# Designing a nanobody against a bacterial carboxypeptidase regulatory-like domain

The target is a bacterial protein containing a carboxypeptidase regulatory-like domain. Its binding site spans several strands and nearby loops, mixing charged and hydrophobic side chains.

Target sequence: MRIFSLLVVLLLASFGCDSGPKLYDISGKVSFDGVPVAKGDITLRPEKTSTAPQGAMIKDGSFQMKANEGKYKVEIISTRLVPGKKGPMGEDAIEEFIPEKYNTKTTLSAEVKTTGKNELLFELTSKK

Starting nanobody sequence: EVQLAESGGGLVEPGGSLRLSCAASGRISNFRKVGWGRQAPGKQRELVATITSEGIIFYVDSVKGRFTISRDNAKNTVYLQMNSLKPEDTAVYYCNALSPPTGNIAYESWGQGTQVTVSS

Predicted complex (target, then binder):
């Protein structure tokens, strides 16, 4: 009679509910000198973990992506054609025109939260 | 300074699949971004999918869930797996690479293209 009780207890111990870290929806807007960034890249680089950076393309001043909860450094890049300049194989030369303080030396940060909406706003300027 | 060569295009029925390949003359792991664009008749070239040197992937909305970009650094090749193809996917598909910048200047290279035709 007592053997059946142990088997039932073992079956209930598989009571787990998770498959891994949850991703949260993020949306946002990016402008440069008051003009929406037509085309660019945004990267969220985790501050505390070794997890890979996450990112999205910026289109017409907007972006959407998913990321884990936590704090991030934010890097923003946008490009434009450099008229009349070509590489050795006739490649187009393009200029990354967003200042370094918003990418390689970023001062931008974001926090992705588990509650509420993750809506980000980045109003970038060419001013120092 | 990279040469890009696309292959794997063809004629396919709606709902079919194709796998595009892009062979590069340079080391693709060194490029800031590699990917695929397409140009339908009478339209401007548009971006389809990209993958960065850090592994960040982007898809345009019209192909999400149907197309998969990947790369094989050992073979120096970028792939685009195209499933559930639709007539609106008909275009010339171009491989694309963006060099690491020197200062703030980078160079963008495009392949010659491979035709994908999805017919009813």
């Amino acid at each position: 009679m007592r053997i059946f009780s142990l088997l039932v207890v073992l079956l209930l111990a598989s009571f787990g509910c998770d498959s891994g870290p949850k991703l949260y929806d993020i949306s946002g807007k990016v402008s440069f000198d008051g003009v929406p960034v037509a085309k660019g890249d945004i990267t969220l680089r985790p501050e505390k973990t070794s997890t890979a950076p996450q990112g999205a393309m910026i289109k017409d001043g907007s972006f959407q992506m998913k990321a884990n909860e936590g704090k991030y450094k934010v890097e923003i890049i946008s490009t434009r054609l450099v008229p009349g300049k070509k590489g050795p194989m006739g490649e187009d030369a393009i200029e990354e025109f967003i200042p370094e303080k918003y990418n390689t030396k970023t001062t931008l940060s974001a926090e992705v939260k588990t509650t509420g909406k993750n809506e980000l706003l980045f109003e970038l300027t060419s001013k120092k | 300074e990279v040469q890009l060569a696309e292959s794997g295009g063809g004629l396919v029925e709606p709902g079919g699949s194709l796998r595009l390949s892009c062979a590069a003359s340079g080391r693709i792991s060194n490029f800031r971004k590699v990917g695929w664009g397409r140009q339908a008749p009478g339209k401007q070239r548009e971006l389809v999918a990209t993958i960065t040197s850090e592994g960040i992937i982007f898809y345009v909305d019209s192909v999400k869930g149907r197309f998969t970009i990947s790369r094989d650094n050992a073979k120096n090749t970028v792939y685009l797996q195209m499933n559930s193809l639709k007539p609106e996917d008909t275009a010339v598909y171009y491989c694309n690479a963006l060099s690491p910048p020197t200062g703030n200047i980078a160079y963008e290279s495009w392949g010659q293209g491979t035709q994908v035709t999805v017919s009813s």

All structures and binding outcomes here are computed predictions, not measurements. Numbering runs sequentially along each chain rather than following an antibody scheme. Each design mutates the best binder so far, called the template. Mutated residues are always the binder's, and their contact partners are the target's.

## 1. Positions 58 and 106

Q: In CDR2, Phe58 rests on target Met57; in CDR3, Ala106 pairs backbones with Ile94. Do proline in place of Phe58 and serine in place of Ala106 make a better or a worse binder?

A: A better one, by prediction, and both mutations enter the template. The pose shifts: Pro58 makes backbone hydrogen bonds with Gln54 and Gly55, while Ser106 keeps the pairing, packs against Ile94 and hydrogen-bonds to Glu96. The added bonds may help, but neither mutation can be credited alone.

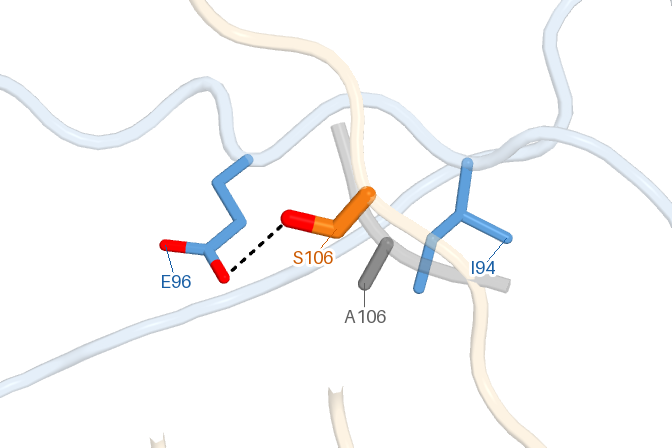
Serine (orange) in place of Ala106 (gray), with target Ile94 and Glu96 (blue). Throughout, dashed lines are the polar contacts of just the one model drawn; the text goes by what most predictions agree on, which may be fewer bonds.

## 2. Positions 52, 59 and 106

Q: In CDR2, Thr52 grazes target Arg45, and Tyr59 hydrogen-bonds to Asp41 while lying against Gly55 and Ala56. Ser106 bonds to Ile94 and Glu96. Does a design with asparagine in place of both Thr52 and Ser106, and isoleucine in place of Tyr59, outperform the template?

A: No, it is predicted to underperform badly. Asn106 keeps both bonds, but Asn52 only brushes Thr43, and Ile59 scarcely reaches Met57. Losing the tyrosine's contacts is a plausible cause.

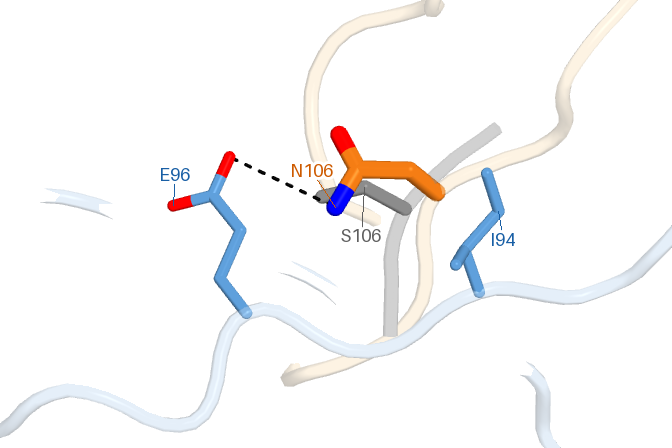
Asparagine in place of Ser106, with target Ile94 and Glu96.

## 3. Positions 56, 59 and 107

Q: Ile56 in CDR2 skims target Pro53, Tyr59 bonds to Asp41, and Tyr107 in CDR3 covers Gly87 and Glu91 through Ala93. Would phenylalanine in place of both Ile56 and Tyr59, with tryptophan in place of Tyr107, improve the binder?

A: Probably not; predicted binding is far worse. Phe56 meets Gln54 and Gly55, and Trp107 extends to Lys85 and Lys86, but Phe59 has no lasting contact. The missing hydroxyl may be what holds that ring down in this template.

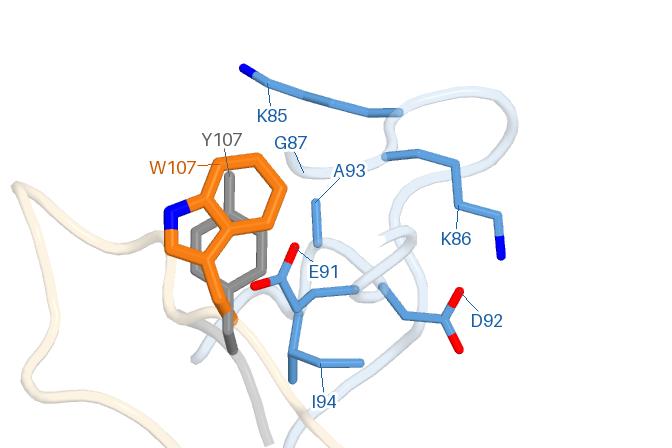
Tryptophan in place of Tyr107, with target Lys85 through Gly87 and Glu91 through Ile94.

## 4. Positions 33, 57 and 104

Q: Lys33 in CDR1 forms a salt bridge with target Asp41, Ile57 in CDR2 touches Thr43, and Asn104 in CDR3 bonds to Glu95 and Glu96. How is binding affected by glutamate in place of Lys33 and leucine in place of both Ile57 and Asn104?

A: Very negatively, in the prediction. No reliable pose emerges, so the new contacts are unknown. Putting a negative charge opposite Asp41 probably contributes.

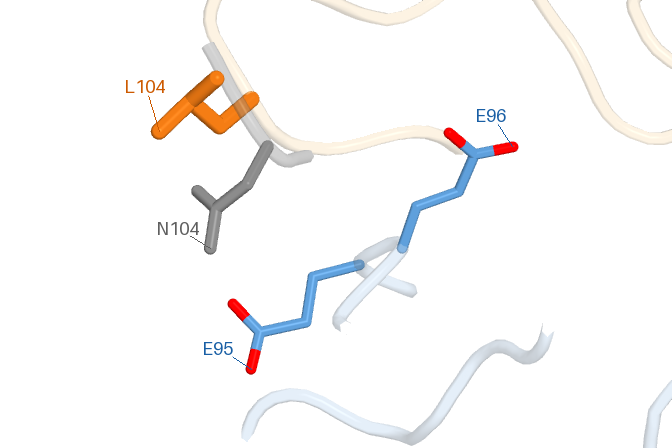
Leucine in place of Asn104, with target Glu95 and Glu96.

## 5. Positions 54, 59 and 99

Q: Glu54 in CDR2 lies against target Arg45, Tyr59 bonds to Asp41, and Ser99 in CDR3 grazes Glu96. How do histidine in place of Glu54, valine in place of Tyr59 and leucine in place of Ser99 look for binding?

A: Poor; modelled binding deteriorates sharply, and the binder's placement is uncertain. Removing both an acid beside Arg45 and the tyrosine ring could loosen CDR2's hold.

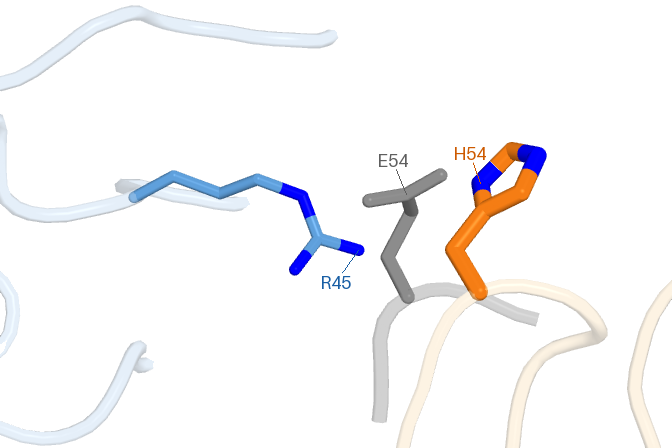
Histidine in place of Glu54, overlaid on the template's pose, with target Arg45.

## 6. Positions 106, 107 and 108

Q: Ser106 bonds to target Ile94 and Glu96, Tyr107 covers the Gly87 loop, and Glu108 forms a salt bridge with Lys39. How do alanine in place of Ser106, phenylalanine in place of Tyr107 and leucine in place of Glu108 stack up against the template?

A: Far behind it, as computed. Ala106 keeps only the backbone bond, Phe107 loses Asp92, and Leu108 trades the bridge for contact with Ile94. Binder Tyr59 also releases Asp41. The extra hydrophobic contact apparently cannot repay these polar losses.

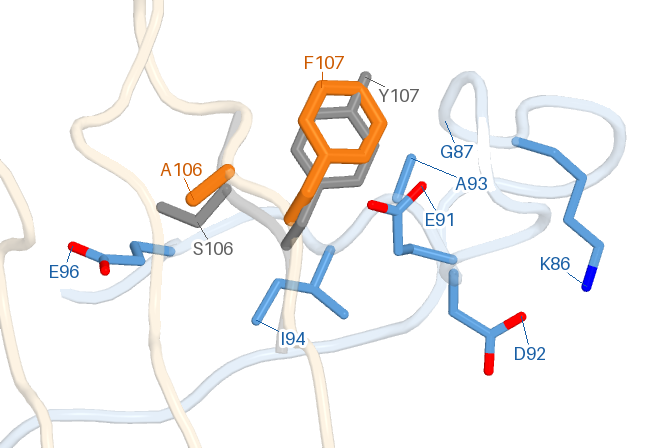
Phenylalanine in place of Tyr107 and alanine in place of Ser106, with target Gly87, Glu91 through Ile94, and Glu96.

## 7. Positions 56, 98 and 107

Q: Ile56 skims target Pro53, Leu98 in CDR3 brushes Ile77, Ile94 and Glu96, and Tyr107 covers the Gly87 loop. Do tyrosine in place of Ile56 and isoleucine in place of both Leu98 and Tyr107 give a better or a worse binder?

A: A much worse one is predicted. In a shifted pose, Tyr56 meets Thr43 and Gly55, Ile98 meets Ile94, and Ile107 stays on the loop but loses Asp92. A branched side chain may fit this loop less well than tyrosine does.

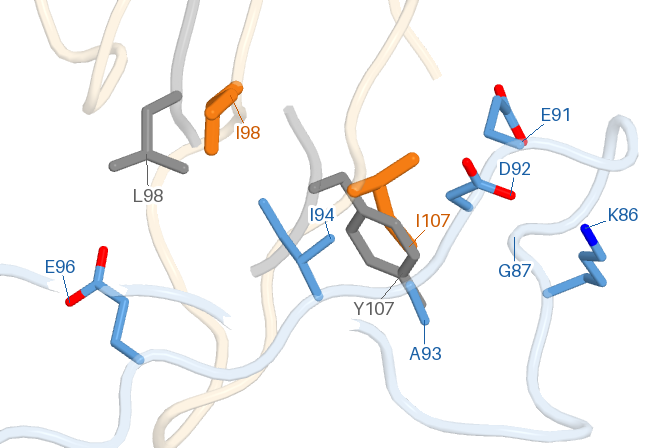
Isoleucine in place of Tyr107 and Leu98, with target Gly87, Glu91 through Ile94, and Glu96.

## 8. Positions 33, 54 and 59

Q: Lys33 and Tyr59 both engage target Asp41, and Glu54 touches Arg45. Is it correct that leucine in place of Lys33, isoleucine in place of Glu54 and valine in place of Tyr59 improve on the template?

A: No, predicted binding falls far short, with no dependable pose. Three hydrocarbon side chains now replace the partners of charged target residues, a likely mismatch.

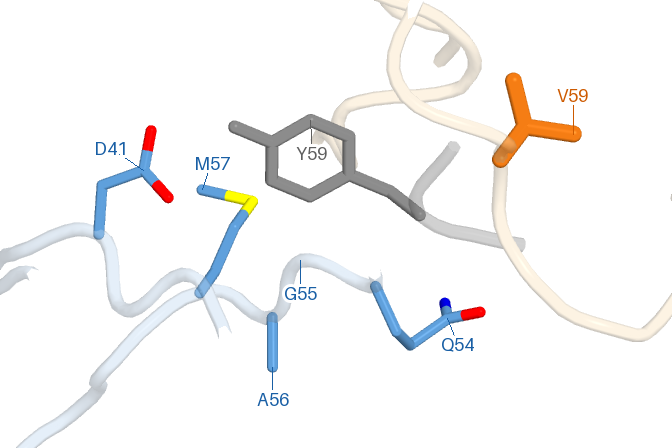
Valine in place of Tyr59, overlaid on the template's pose, with target Asp41 and Gln54 through Met57.

## 9. Positions 32 and 58

Q: Arg32 in CDR1 forms a salt bridge with target Glu96, and Pro58 bonds to Gln54 and Gly55. Would tryptophan in place of Arg32 and tyrosine in place of Pro58 make the binder better?

A: Probably not; it is predicted to be worse. The pose shifts, setting Trp32 against Ile77 and Tyr58 against Met57, while binder Tyr59 loses its bond to Asp41. The new packing seemingly fails to offset the polar contacts lost.

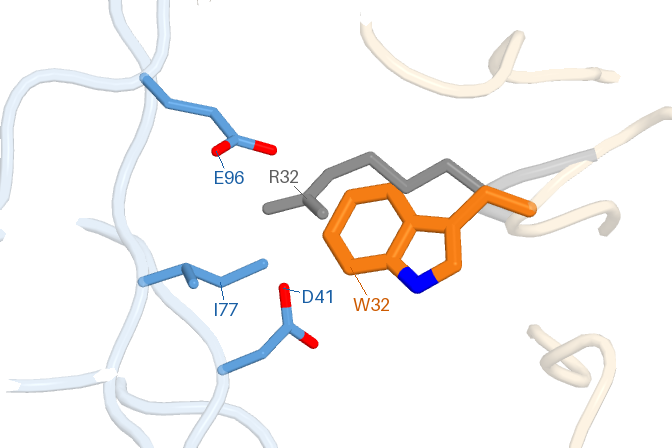
Tryptophan in place of Arg32, with the template overlaid on the new pose beside target Asp41, Ile77 and Glu96.

## 10. Positions 32, 105 and 106

Q: Arg32 and Ser106 both engage target Glu96, and Ile105 in CDR3 rests on Glu95. How is binding affected by isoleucine in place of Arg32, valine in place of Ile105 and histidine in place of Ser106?

A: Negatively, as modelled. His106 preserves serine's bonds, but Ile32 finds no stable partner and Val105 only grazes Val82, Ala93 and Ile94. CDR2 also loses hydrogen bonds to Gln54 and Asp41, so the cost may be spread widely.

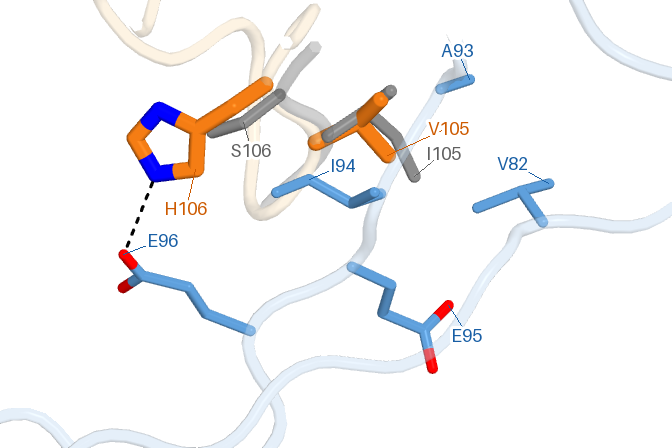
Histidine in place of Ser106 and valine in place of Ile105, with target Val82 and Ala93 through Glu96.

## 11. Positions 105, 107 and 108

Q: Ile105 touches target Glu95, Tyr107 the Gly87 loop, and Glu108 Lys39. How do phenylalanine in place of both Ile105 and Tyr107, and alanine in place of Glu108, look for binding?

A: Poor; expected binding drops steeply. No trustworthy pose is available to explain it. As in design 6, the binder gives up both the Tyr107 hydroxyl and the Glu108 charge, so either may matter.

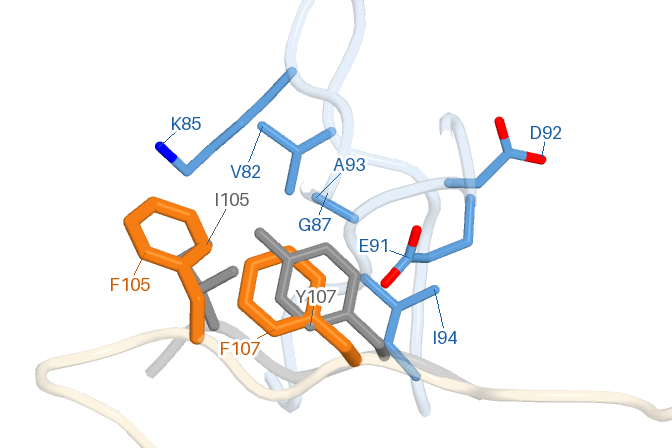
Phenylalanine in place of Tyr107 and Ile105, with target Val82, Lys85, Gly87 and Glu91 through Ile94.

## 12. Positions 57 and 99

Q: Ile57 sits against target Thr43, and Ser99 lightly touches Glu96. How do leucine in place of Ile57 and proline in place of Ser99 compare with the template?

A: They are predicted to fall far behind. The binder shifts, Leu57 moves to Met57, Pro99 makes no steady contact, and binder Lys33 loses its bridge to Asp41. Altered branching or a stiffer CDR3 backbone could be responsible.

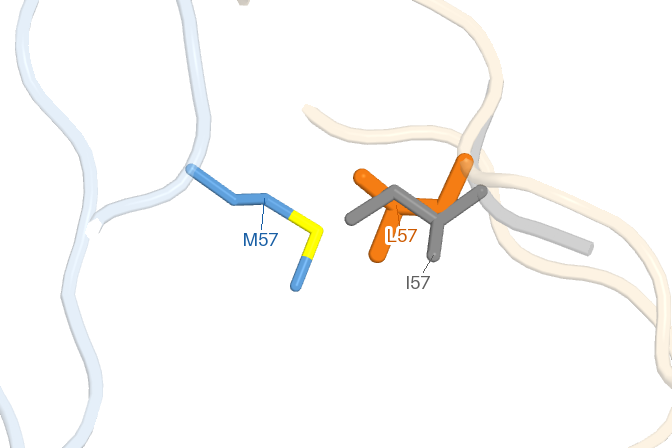
Leucine in place of Ile57, with the template overlaid on the new pose beside target Met57.

## 13. Positions 59, 105 and 106

Q: Tyr59 bonds to target Asp41, Ile105 rests on Glu95, and Ser106 pairs backbones with Ile94. Do tryptophan in place of Tyr59, alanine in place of Ile105 and proline in place of Ser106 make a better or a worse binder?

A: A far worse one, by prediction, with no settled pose. Proline lacks a backbone amide hydrogen and could break the pairing with Ile94, though the other mutations may also hurt.

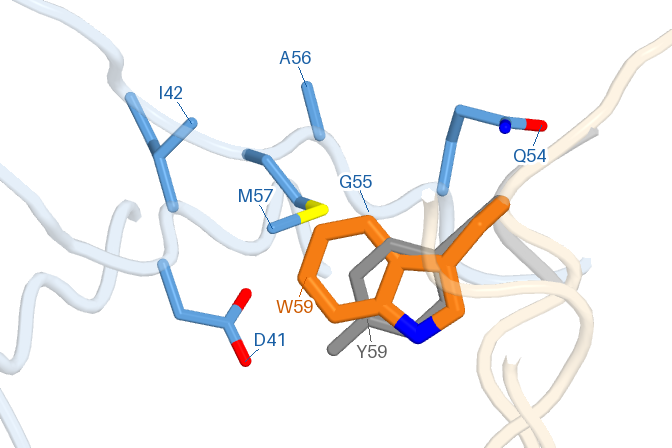
Tryptophan in place of Tyr59, overlaid on the template's pose, with target Asp41, Ile42 and Gln54 through Met57.

## 14. Positions 32 and 58

Q: Arg32 bridges to target Glu96, and Pro58 bonds to Gln54 and Gly55. Does a design with glutamine in place of Arg32 and tyrosine in place of Pro58 outperform the template?

A: No, it is predicted to underperform. Gln32 hydrogen-bonds to Glu96, and Tyr58 leans on Met57. As in design 9, binder Gln44 and Tyr59 lose hydrogen bonds and Ile57 leaves target Thr43, suggesting that Tyr58 rearranges the interface without enough in return.

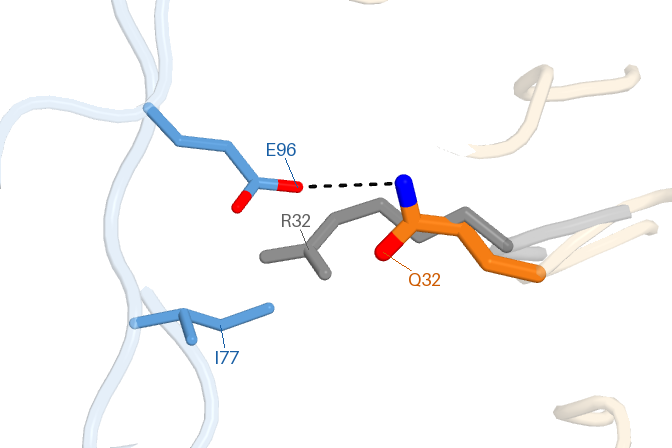
Glutamine in place of Arg32, with the template overlaid on the new pose beside target Ile77 and Glu96.

## 15. Positions 32, 58 and 99

Q: Arg32 bridges to target Glu96, which Ser99 grazes, and Pro58 bonds to Gln54 and Gly55. Would alanine in place of Arg32, phenylalanine in place of Pro58 and threonine in place of Ser99 improve the binder?

A: Probably, yes; the predicted gain is large, and this becomes the template. Neither Ala32 nor Thr99 holds a contact, so the Arg32 bridge is dispensable. In a shifted pose, Phe58 spreads across Asp41, Gly55, Ala56 and Met57. Binder Thr50 also reaches Met57, and framework Glu46 forms a salt bridge with Lys59. The starting design's Phe58 rests only on Met57, so the surrounding mutations may let the same ring seat more fully.

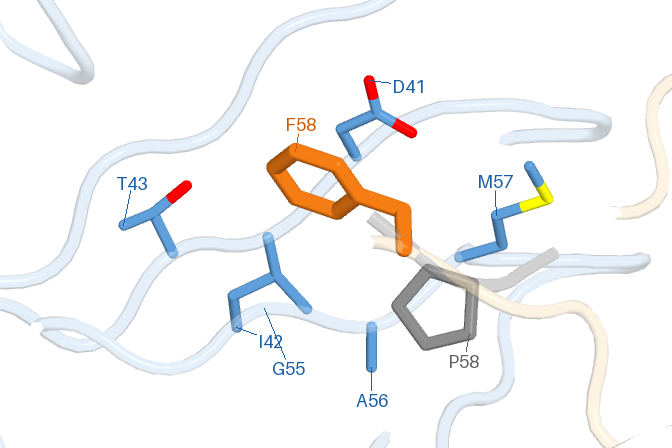
Phenylalanine in place of Pro58, with the earlier binder overlaid on the new pose beside target Asp41 through Thr43 and Gly55 through Met57.

## 16. Positions 57, 105 and 107

Q: Ile57 now skims target Gly55, Ile105 rests on Glu95, and Tyr107 covers Lys86, Gly87, Glu91 and Ala93. How is binding affected by phenylalanine in place of Ile57, valine in place of Ile105 and histidine in place of Tyr107?

A: Very negatively, as computed. The binder docks differently, with Phe57 on Thr79, Ile94 and Glu96. Val105 merely brushes Leu23 and Gln54, and His107 grazes Ala52. Weakening CDR3's anchor while adding a ring elsewhere may encourage this reorientation.

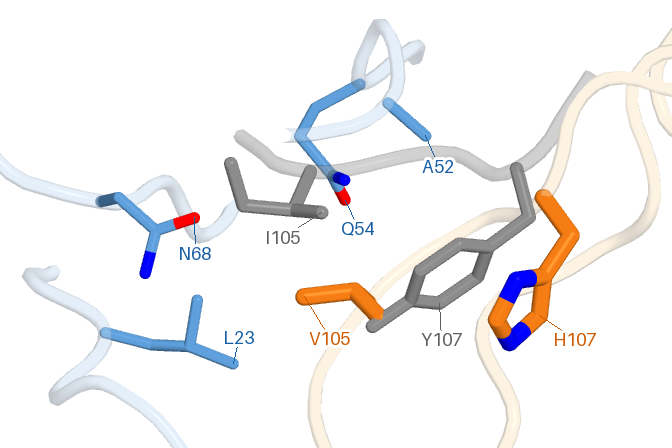
Histidine in place of Tyr107 and valine in place of Ile105, with the template overlaid on the new pose beside target Leu23, Ala52, Gln54 and Asn68.

## 17. Positions 30, 52 and 104

Q: Asn30 in CDR1 and Thr52 have no steady partners, while Asn104 bonds to the backbone of target Glu96. How do aspartate in place of Asn30, asparagine in place of Thr52 and glycine in place of Asn104 look for binding?

A: Promising: predicted binding improves, and all three are kept. Asp30 and Asn52 remain unpartnered, and Gly104 only skims Ile94 through Glu96. Binder Asp61 gains a hydrogen bond to the Gln64 backbone, and Ile105 moves from Glu95 to Lys85. These contacts do not clearly explain the gain.

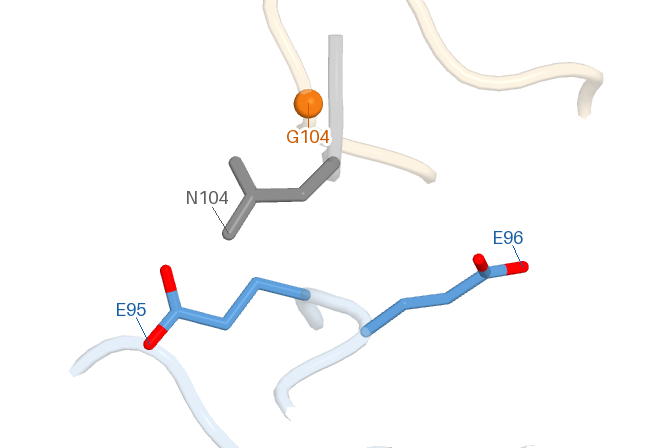
Glycine in place of Asn104, with target Glu95 and Glu96.

## What this target wants

Design 17 is the best overall, with a confidently modelled interface and far better predicted binding than the start. It differs from the start by Asp30, Ala32, Asn52, Thr99, Gly104 and Ser106.

Final sequence: EVQLAESGGGLVEPGGSLRLSCAASGRISDFAKVGWGRQAPGKQRELVATINSEGIIFYVDSVKGRFTISRDNAKNTVYLQMNSLKPEDTAVYYCNALTPPTGGISYESWGQGTQVTVSS

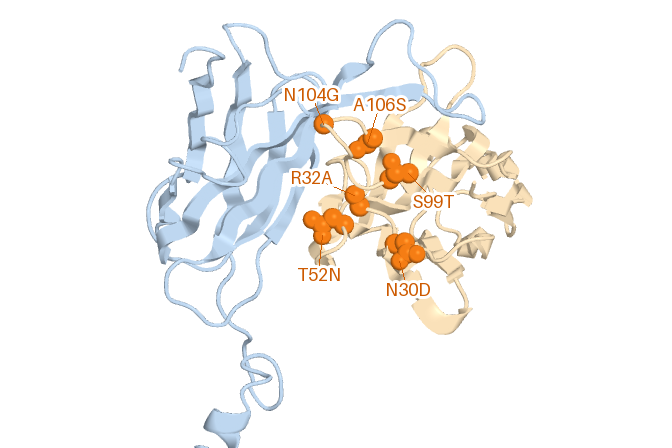
The final complex, with the target pale blue, the binder pale orange and side chains that differ from the start as orange spheres.

Because the mutations come in groups, preferences at single positions are inferences. Around CDR2, the predictions favor phenylalanine at binder position 58, lying across target Asp41 and Gly55 through Met57, with binder Leu47 and Thr50 also against Met57. They favor keeping Tyr59, which ends up pairing backbones with Met57; every design replacing it fares far worse. Complementary charges surround this patch: binder Lys33, Glu54 and Glu46 face target Asp41, Arg45 and Lys59, respectively.

In CDR3, the predictions favor backbone pairing of Ser106 and Glu108 with target Ile94 and Asp92, hydrophobic Leu98 and Ile105, and tyrosine at 107 against the target's Gly87 loop. Small side chains suffice at binder positions 32 and 104.

They disfavor designs that reverse or remove the charges at 33 and 54, put proline at 99 or 106, put tyrosine at 58, or replace Ile56, Ile57 or Tyr107, even with a close chemical relative.